# Minibinder design against a NUDIX domain-containing protein

The target was a NUDIX domain-containing protein from Phycisphaerae.

Target sequence: MGQHIEVIARALIEHQGRVLLCRSVEHGYAYLPGGHVEFGESAGQAVARELEEEAGVAARVGEPVLFHECRFVQRGKPRHELSVLFHVELEDSEAPVRSREAHIAFDWITLADLPRVDLRPAGIIDWLRQPSSSRASWLSTDER

Starting minibinder: SEEEEREALIRRMFSALRRRRAAAKSPEERAALLALIRRLSPIVDQLPNSFFSALISALENNPGFKVKRPPN

Folding the sequences together gives this model.
Amino acid sequence: MGQHIEVIARALIEHQGRVLLCRSVEHGYAYLPGGHVEFGESAGQAVARELEEEAGVAARVGEPVLFHECRFVQRGKPRHELSVLFHVELEDSEAPVRSREAHIAFDWITLADLPRVDLRPAGIIDWLRQPSSSRASWLSTDER
Amino acid sequence: SEEEEREALIRRMFSALRRRRAAAKSPEERAALLALIRRLSPIVDQLPNSFFSALISALENNPGFKVKRPPN
């Protein structure tokens, strides 16, 4: 069985001291919006596509702000992800973000509350709580 | 060709990393960038062109690009 590095594109959506997170309705954990980059699209295009698919929202995808390598174990299987996190602005940040998929909910979470959220991968929490001028551009974490 | 385009992207990514390392003033920054170069080299065959393009953009357009916890 071959092991592969998964490349994930994710959105950093911040508004008025809050960050937009997805939550697994069944399992309760949170994660940054996004998904796998598909063949033939840019990482930024993947972010825009996932936001339209999951929430029906239009967004301006800005620059990549973090490259996050994370190694972890999920249900007994080793995983290795490289996530590219983009600055993203929603066309309308005042409107509620309603999921188009029953298994996903969207929540605006304050930076102060982030440590109390089961955000995965957990290594991103401290990064999110730093001022943007202090944030690293490449982060490697090992959560195995 | 697609193969030539991919090779050019990989070459451009490593060139951008090496230029950033050469310009770095602190020993810690230079070491982190070298560790990143060494981390990426054995895995490039597993990564899509979209990853190389994103990293090149960040390296060329973000003068504050920082590496934290050097790759293993």
């Amino acid at each position: 069985m071959g092991q592969h590095i998964e490349v994930i594109a994710r959105a950093l959506i911040e508004h008025q001291g809050r960050v937009l997170l997805c939550r697994s309705v069944e399992h309760g954990y949170a994660y940054l919006p996004g998904g796998h980059v598909e063949f033939g699209e840019s990482a930024g295009q993947a972010v825009a596509r996932e936001l339209e698919e999951e929430a029906g929202v239009a967004a301006r995808v800005g620059e990549p702000v973090l490259f996050h390598e994370c190694r972890f174990v999920q249900r007994g299987k080793p995983r290795h992800e490289l996530s590219v996190l983009f600055h993203v602005e929603l066309e309308d940040s005042e409107a509620p973000v309603r999921s188009r998929e029953a298994h996903i909910a969207f929540d605006w979470i304050t930076l102060a509350d982030l440590p109390r959220v089961d955000l995965r991968p957990a290594g991103i929490i401290d990064w999110l709580r730093q001022p943007s001028s202090s944030r690293a551009s490449w982060l490697s974490t090992d959560e195995r | 060709s697609e193969e030539e385009e991919r090779e050019a992207l990989i070459r451009r990514m490593f060139s951008a990393l090496r230029r950033r390392r050469a310009a770095a003033k602190s020993p810690e920054e230079r070491a982190a960038l070298l560790a990143l170069i060494r981390r990426l080299s054995p895995i490039v065959d597993q990564l899509p062109n979209s990853f190389f393009s994103a990293l090149i953009s960040a390296l060329e357009n973000n003068p504050g690009f920082k590496v934290k916890r050097p790759p293993n």

All structures and changes in binding described here were computed, and none was measured.

## Helices 2 and 3 and the loop along the target's Trp138 strand

The first trial combined R39T and K66R, and the variant ranked far lower than the starting design. The binder's Arg39, in helix 2, had formed a salt bridge with the target's Glu69 while lying near the like-charged target Arg71. Its loop residue Lys66 had hydrogen-bonded to the target's Ser133, Ser137 and Trp138, largely through its backbone. Threonine cannot form a salt bridge, but the variant was not placed reliably on the target, so the cause remained open.

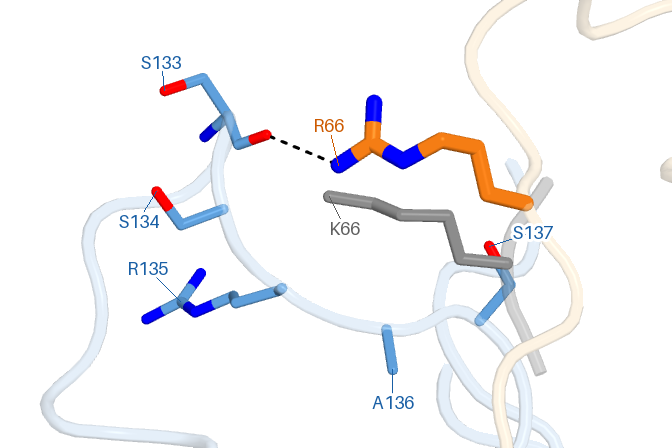
K66R beside target residues Ser133 to Ser137, with the old side chain in gray, the new one in orange and the target's residues in blue. Each close-up shows one of several predicted models, with close polar atoms joined by dashes; the text counts only contacts that most of the models share.

With R39E and K66F, predicted affinity was again far lower. The binder's Phe66 kept the backbone bonds to the target's Ser137 and Trp138 and leaned against Ala136, though the bond to Ser133 was gone. The binder's Glu39 put a negative charge beside the target's Glu69, turning attraction into likely repulsion. That was a plausible cause, but neither replacement was tested alone.

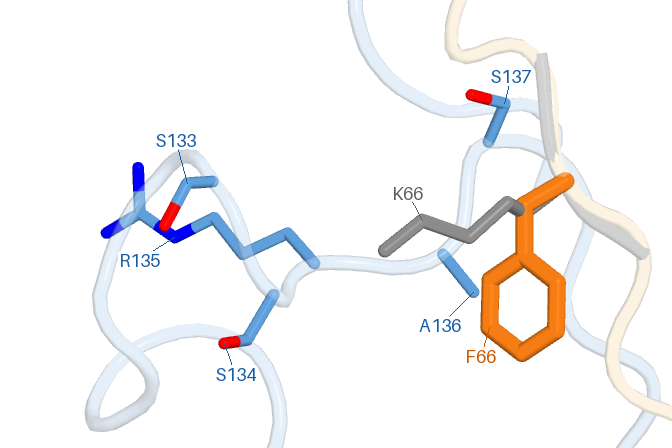
K66F and target residues Ser133 to Ser137.

The combination of S50A, A54M and K66E was predicted to be strongly deleterious. In helix 3, the binder's Ser50 had rested against the target's Ser42, and its Ala54 against the target's Phe67. Methionine needs much more room than alanine, and glutamate reversed the charge at binder position 66. No dependable complex emerged to show which mattered.

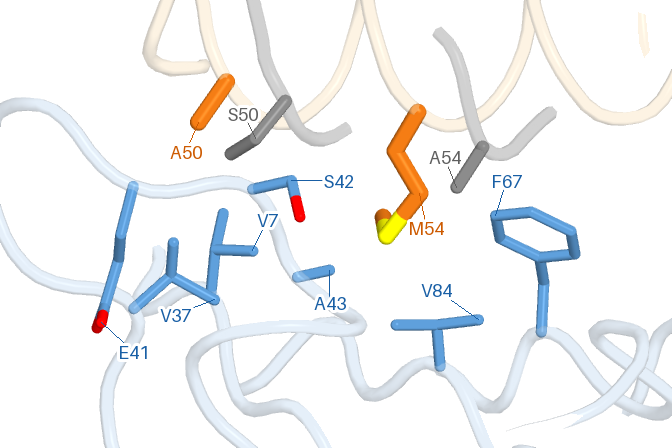
A54M and S50A, with target residues including Ser42, Phe67 and Val84.

G64N, in the loop after helix 3, ranked higher and gave the new working design. Like the glycine before it, the binder's Asn64 only grazed the target's Ser137, but the neighboring binder residue Phe65 gained contact with the target's Trp138. The benefit may therefore have been indirect, through the shape of the loop.

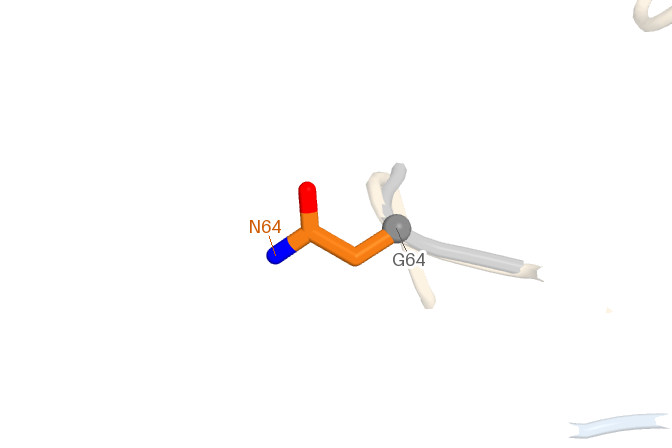
G64N, with no target residue near enough to be drawn.

Computed binding went down sharply with I43V, L47I and L55K. The binder's Ile43 in helix 2 had lain against the target's Ile5, Leu47 in the following loop against the target's Ile5 and Leu82, and Leu55 in helix 3 against the target's Phe67. The variant had no trustworthy binding position. Burying a charged lysine against an aromatic ring seemed the harshest change, although the shorter valine and differently branched isoleucine could also have loosened the fit.

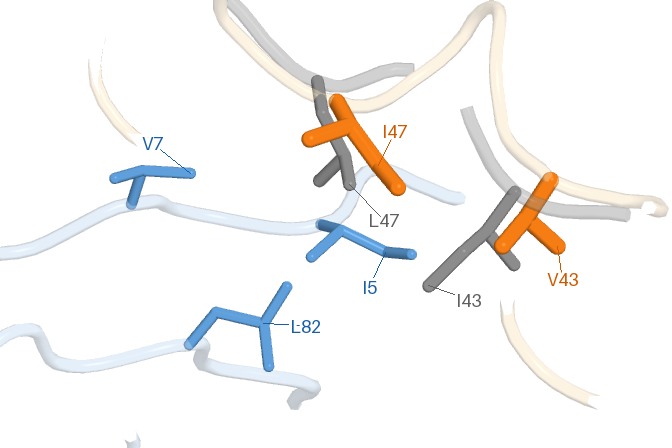
L47I and I43V near the target's Ile5, Val7 and Leu82, with the variant laid onto the earlier design's pose.

R39H together with R69S was superior by the score, and both were carried into the working design. The binder's His39 stayed against the target's Glu69, with a hydrogen bond in place of the salt bridge, and the like-charge pairing with the target's Arg71 disappeared. A mostly neutral hydrogen-bond donor plausibly suited a site holding both charges. In the binder's tail, Arg69 had brushed the target's Ser140, and Ser69 brushed both Leu139 and Ser140. The gain could not be divided between the replacements.

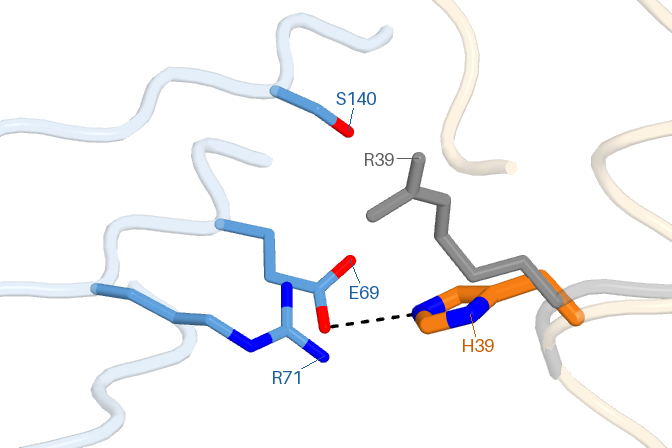
R39H with the target's Glu69, Arg71 and Ser140.

## The hydrophobic patch and the binder's tail

L47Q with A58E ranked far below the working design. The binder's Leu47 had been in contact with the target's Ile5, and Ala58 of helix 3 with the target's Pro64 and Phe67. Both replacements brought polar groups to nonpolar surfaces, and the glutamate may also have been repelled by the target's nearby Glu63. These remained inferences, since the modelled complex was too uncertain to read.

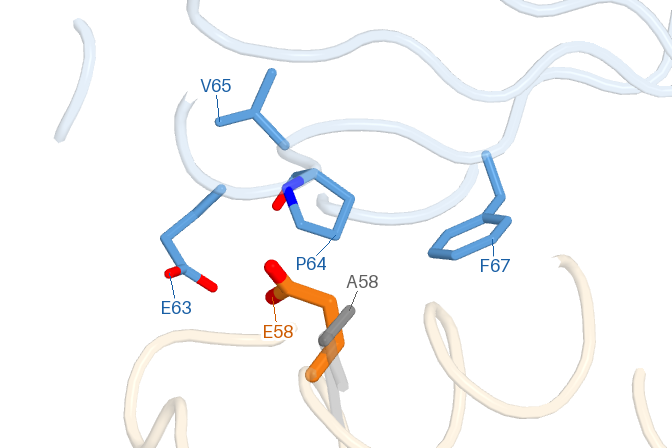
A58E near the target's Glu63, Pro64 and Phe67.

Predicted affinity was lower for L55F with S69T. The binder's Phe55 kept the contact with the target's Phe67 and also reached Trp138, but the binder's Phe51 lost the target's Val84. Meanwhile, Thr69 in the tail gave up the light contacts serine had made. The larger ring may have pushed helix 3 out of its seat, although the threonine could have contributed.

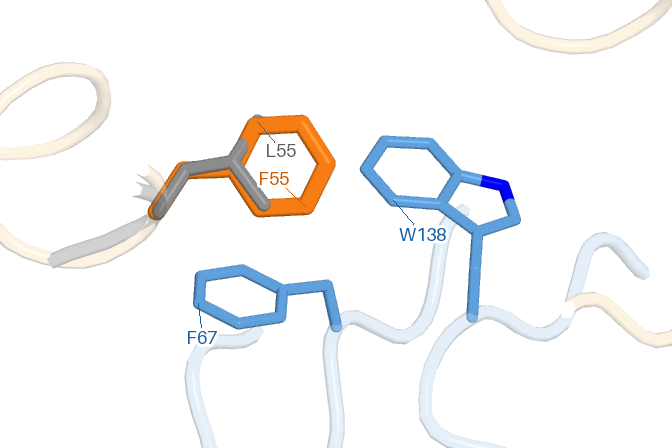
L55F with the target's Phe67 and Trp138.

P70V was predicted to be about neutral and was not kept. Proline and valine at this tail position both just skimmed the target's Ser140, so little seemed to depend on the side chain. The binder's Lys68 lost contact with the target's Ala136 at no evident cost.

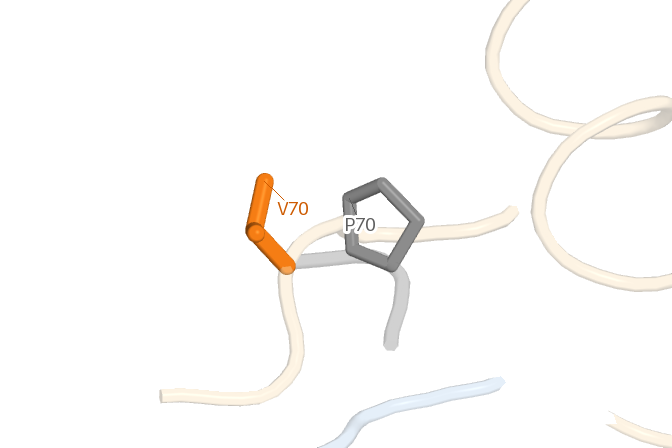
P70V, with no target residue close enough to be shown.

The pair L36M and F51K was far inferior by the score. The binder's Leu36, in helix 2, had sat against the target's Trp138. Its Phe51, in helix 3, had filled a hydrophobic patch formed by the target's Phe67, Leu82, Val84 and Trp138. The variant's placement was unreliable, but putting a charge into that patch was a likelier cause than the mild change to methionine.

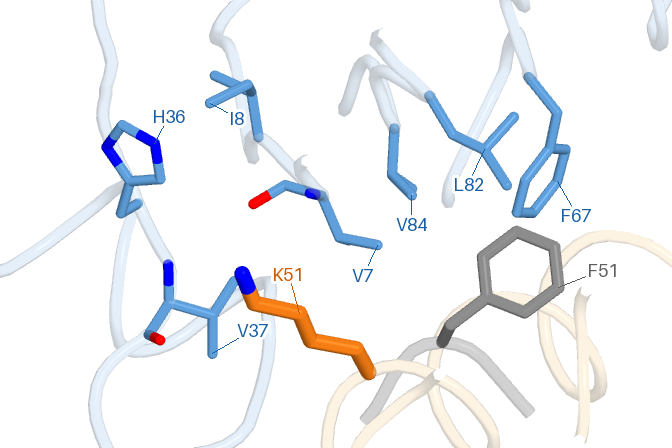
F51K near the target's Val7, Phe67, Leu82 and Val84, with the variant laid onto the earlier design's pose.

With A54E alone, computed binding went down. The binder's Glu54 still met the target's Phe67 and extended to Phe86. The binder's Lys68 also exchanged its contact with the target's Ala136 for a backbone bond to Ser140. The added contacts probably failed to repay the cost of drawing a carboxylate out of water and against aromatic rings.

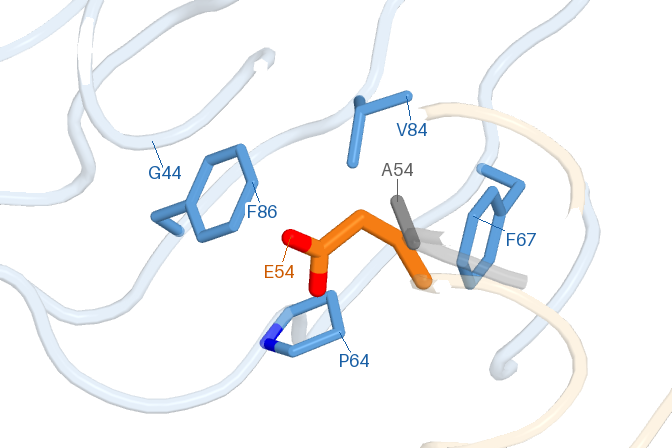
A54E with target residues including Pro64, Phe67, Val84 and Phe86.

L47F with F51M ranked far lower, even though both replacements were hydrophobic. The binder's Phe47 kept the target's Ile5 and added Leu82. Its Met51 retained the target's Phe67, Leu82 and Val84 and gained Val7, but lost Trp138, which the binder's Leu55 now touched. The binder's Lys68 gained a backbone bond to the target's Ser140. The contacts alone did not explain so large a drop, though a flexible methionine may have filled the patch less well than a flat ring.

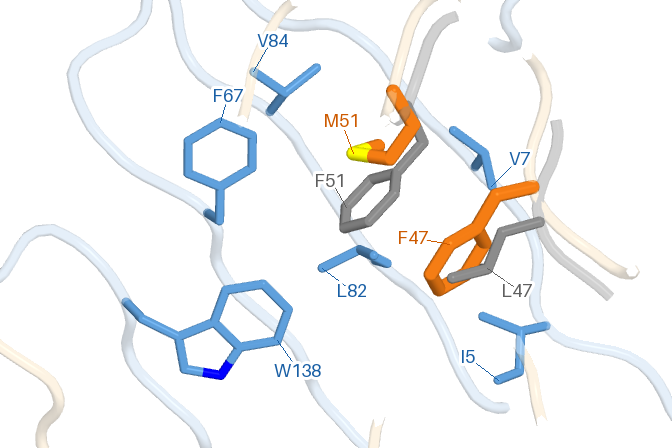
F51M and L47F among the target's Ile5, Val7, Phe67, Leu82, Val84 and Trp138.

## The rim of the interface and helix 1

Q46W and P71V together were predicted to be deleterious. In helix 2, the binder's Gln46 had lain against the target's Ile5, and Trp46 spread further, over Gln3 and His4. In the tail, Pro71 had lightly touched the target's Glu69, Trp138 and Ser140, whereas Val71 lightly touched Arg71 and Ser140. The backbone bond between binder Lys68 and target Ser140 appeared again. Nothing here clearly accounted for the loss.

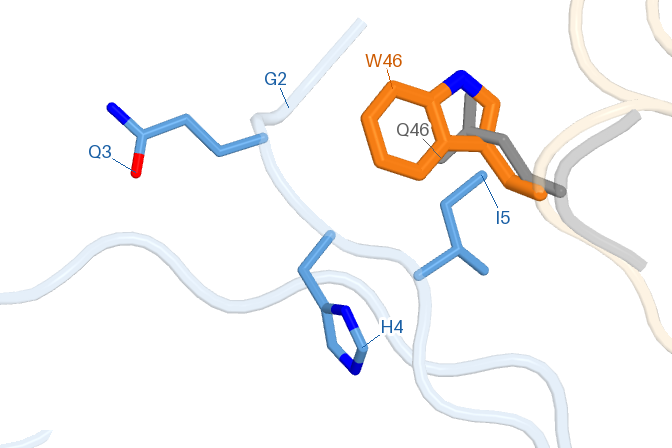
Q46W beside the target's Gly2, Gln3, His4 and Ile5.

R20K, P42G and P71D left predicted affinity essentially unchanged, and the working design stayed as it was. Binder positions 20 in helix 1 and 42 in helix 2 had no lasting target contact before or after, and Asp71 lost the faint contacts of the proline. Elsewhere, the binder's Phe51 reached the target's Val7, its Asn61 hydrogen-bonded to the target's Glu63, and its Lys68 traded the target's Ala136 for Ser140, all without net benefit.

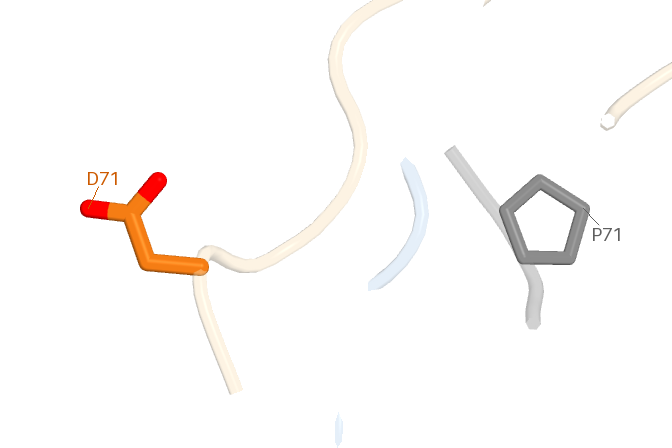
P71D, with the old binder laid onto the new pose and no target residue near enough to be drawn.

L17A was far inferior by the score. Neither leucine nor alanine at this helix 1 position made steady contact with the target, yet the binder's Phe51 lost the target's Val84 and its Phe65 lost the target's Trp138. Leu17 probably belonged to the binder's own core, where it would have helped hold the contacting residues in place.

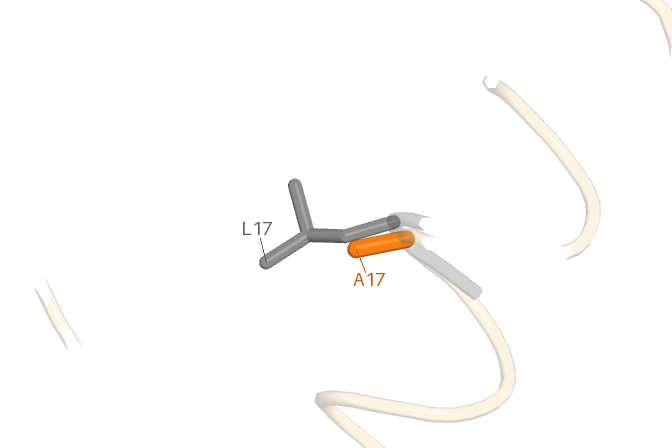
L17A, with no target residue close enough to appear.

## The central contacts and the ends of the binder

Computed binding fell steeply with L36Q, L47A and L55F. The three binder leucines had covered the target's Trp138, Ile5 and Phe67, respectively. One became polar, one much smaller and one bulkier, so the hydrophobic face was altered across its width. The variant could not be positioned with any certainty, and no single replacement could be blamed.

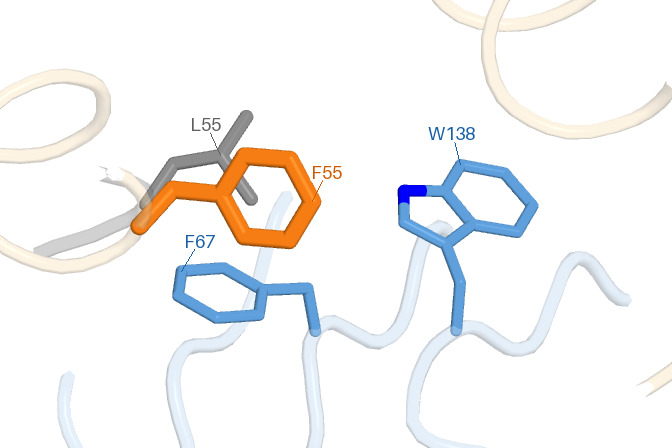
L55F beside the target's Phe67 and Trp138.

F51H with L55F also ranked far lower and yielded no credible complex. Histidine kept a ring at binder position 51, but a smaller and more polar one, probably ill suited to the target's Phe67, Leu82, Val84 and Trp138. Phenylalanine one turn along helix 3 may have added crowding at the target's Phe67.

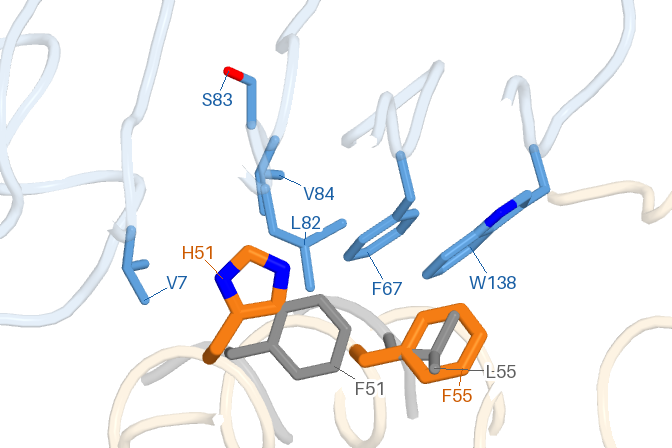
F51H and L55F with target residues including Phe67, Leu82, Val84 and Trp138.

For P42G, P70V and P71D together, predicted affinity was higher, and all three entered the working design. The binder's Gly42 stayed clear of the target and Val70 only skimmed the target's Ser140. The binder's Asp71, however, now lay against the target's Glu69 and Arg71, forming a salt bridge with the arginine despite the glutamate's like charge, and its backbone bonded to the target's Ser140. Binder residues Ser69 and Asn61 gained hydrogen bonds to the target's Ser140 and Glu63, respectively. The binder's Leu55 reached the target's Trp138, while its Lys68 left the target's Ala136.

P70V had been neutral alone, as had the other two replacements alongside R20K, so the gain appeared to depend on the combination. Removing both tail prolines may have let the chain follow the target's strand further and bring the aspartate within reach.

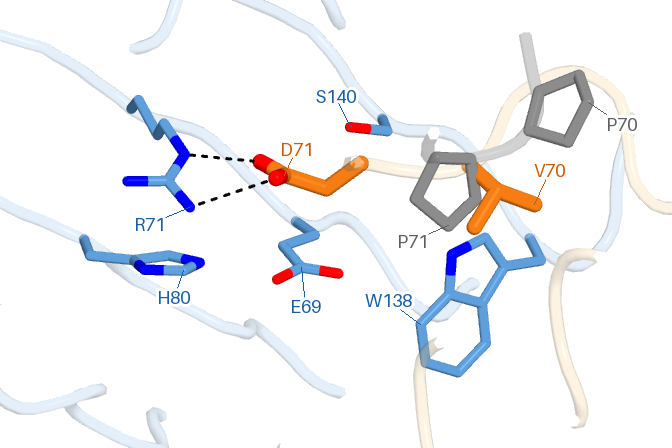
P71D and P70V with the target's Glu69, Arg71, His80, Trp138 and Ser140.

E2A made no appreciable difference to computed binding and was not retained. The binder's Glu2, at the start of helix 1, had made only glancing contact with the target's Phe39, and alanine made no steady contact. The position appeared to lie outside the interface proper.

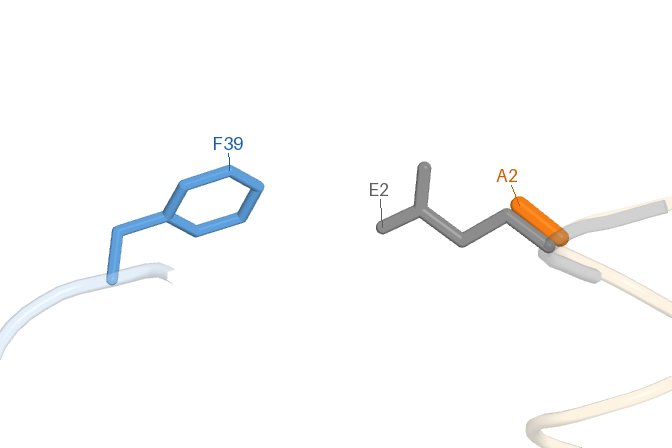
E2A near the target's Phe39.

## The resulting design and the target's preferences

The best design overall carried G64N, R39H, R69S, P42G, P70V and P71D. It ranked far higher than the starting design, and its interface was predicted with confidence.

Final sequence: SEEEEREALIRRMFSALRRRRAAAKSPEERAALLALIRHLSGIVDQLPNSFFSALISALENNPNFKVKSVDN

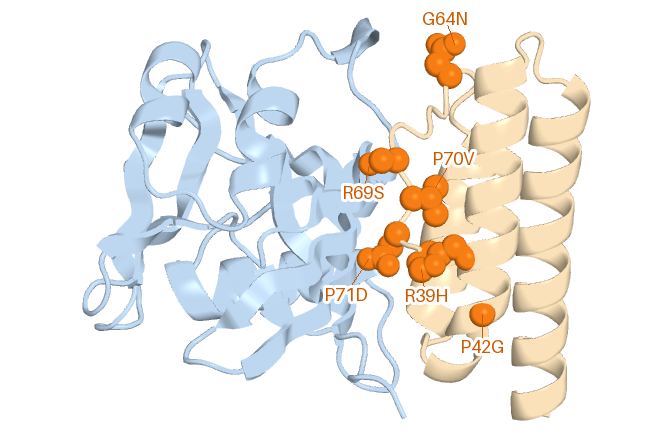
The whole final complex, with the target in pale blue, the binder in pale orange and the side chains that differ from the start as orange spheres.

The predictions favored a closely fitted hydrophobic center. The binder's Phe51 lay against the target's Val7, Phe67, Leu82, Val84 and Trp138, supported by binder residues Leu36, Leu55, Phe65 and Val67 around the target's aromatic rings. Alanine suited binder positions 54 and 58, facing the target's Phe67, while the binder's Ile43 and Gln46 covered the target's Ile5. Every variant that altered binder position 47 or 51 ranked far lower, though always with other replacements present.

Around that center, the predictions favored matched polar groups: histidine at binder position 39 for the target's Glu69, aspartate at 71 for the target's Arg71, and serine at 57 and asparagine at 61 for the target's Glu63. Binder residues 66 to 71 paired with the target's Ser137 to Ser140 mainly through the backbone. This stretch did best with asparagine at binder position 64, serine at 69 and no proline at 70 or 71.

The predictions argued against charged or polar side chains on the hydrophobic patch, extra bulk at binder position 55, an acid at binder position 39, and shrinking the binder's Leu17. Of these, only the charge at position 54 and the loss of Leu17 were tested alone. Reaching more target residues did not in itself raise predicted affinity, and the favored replacements all left the hydrophobic side chains at the center intact.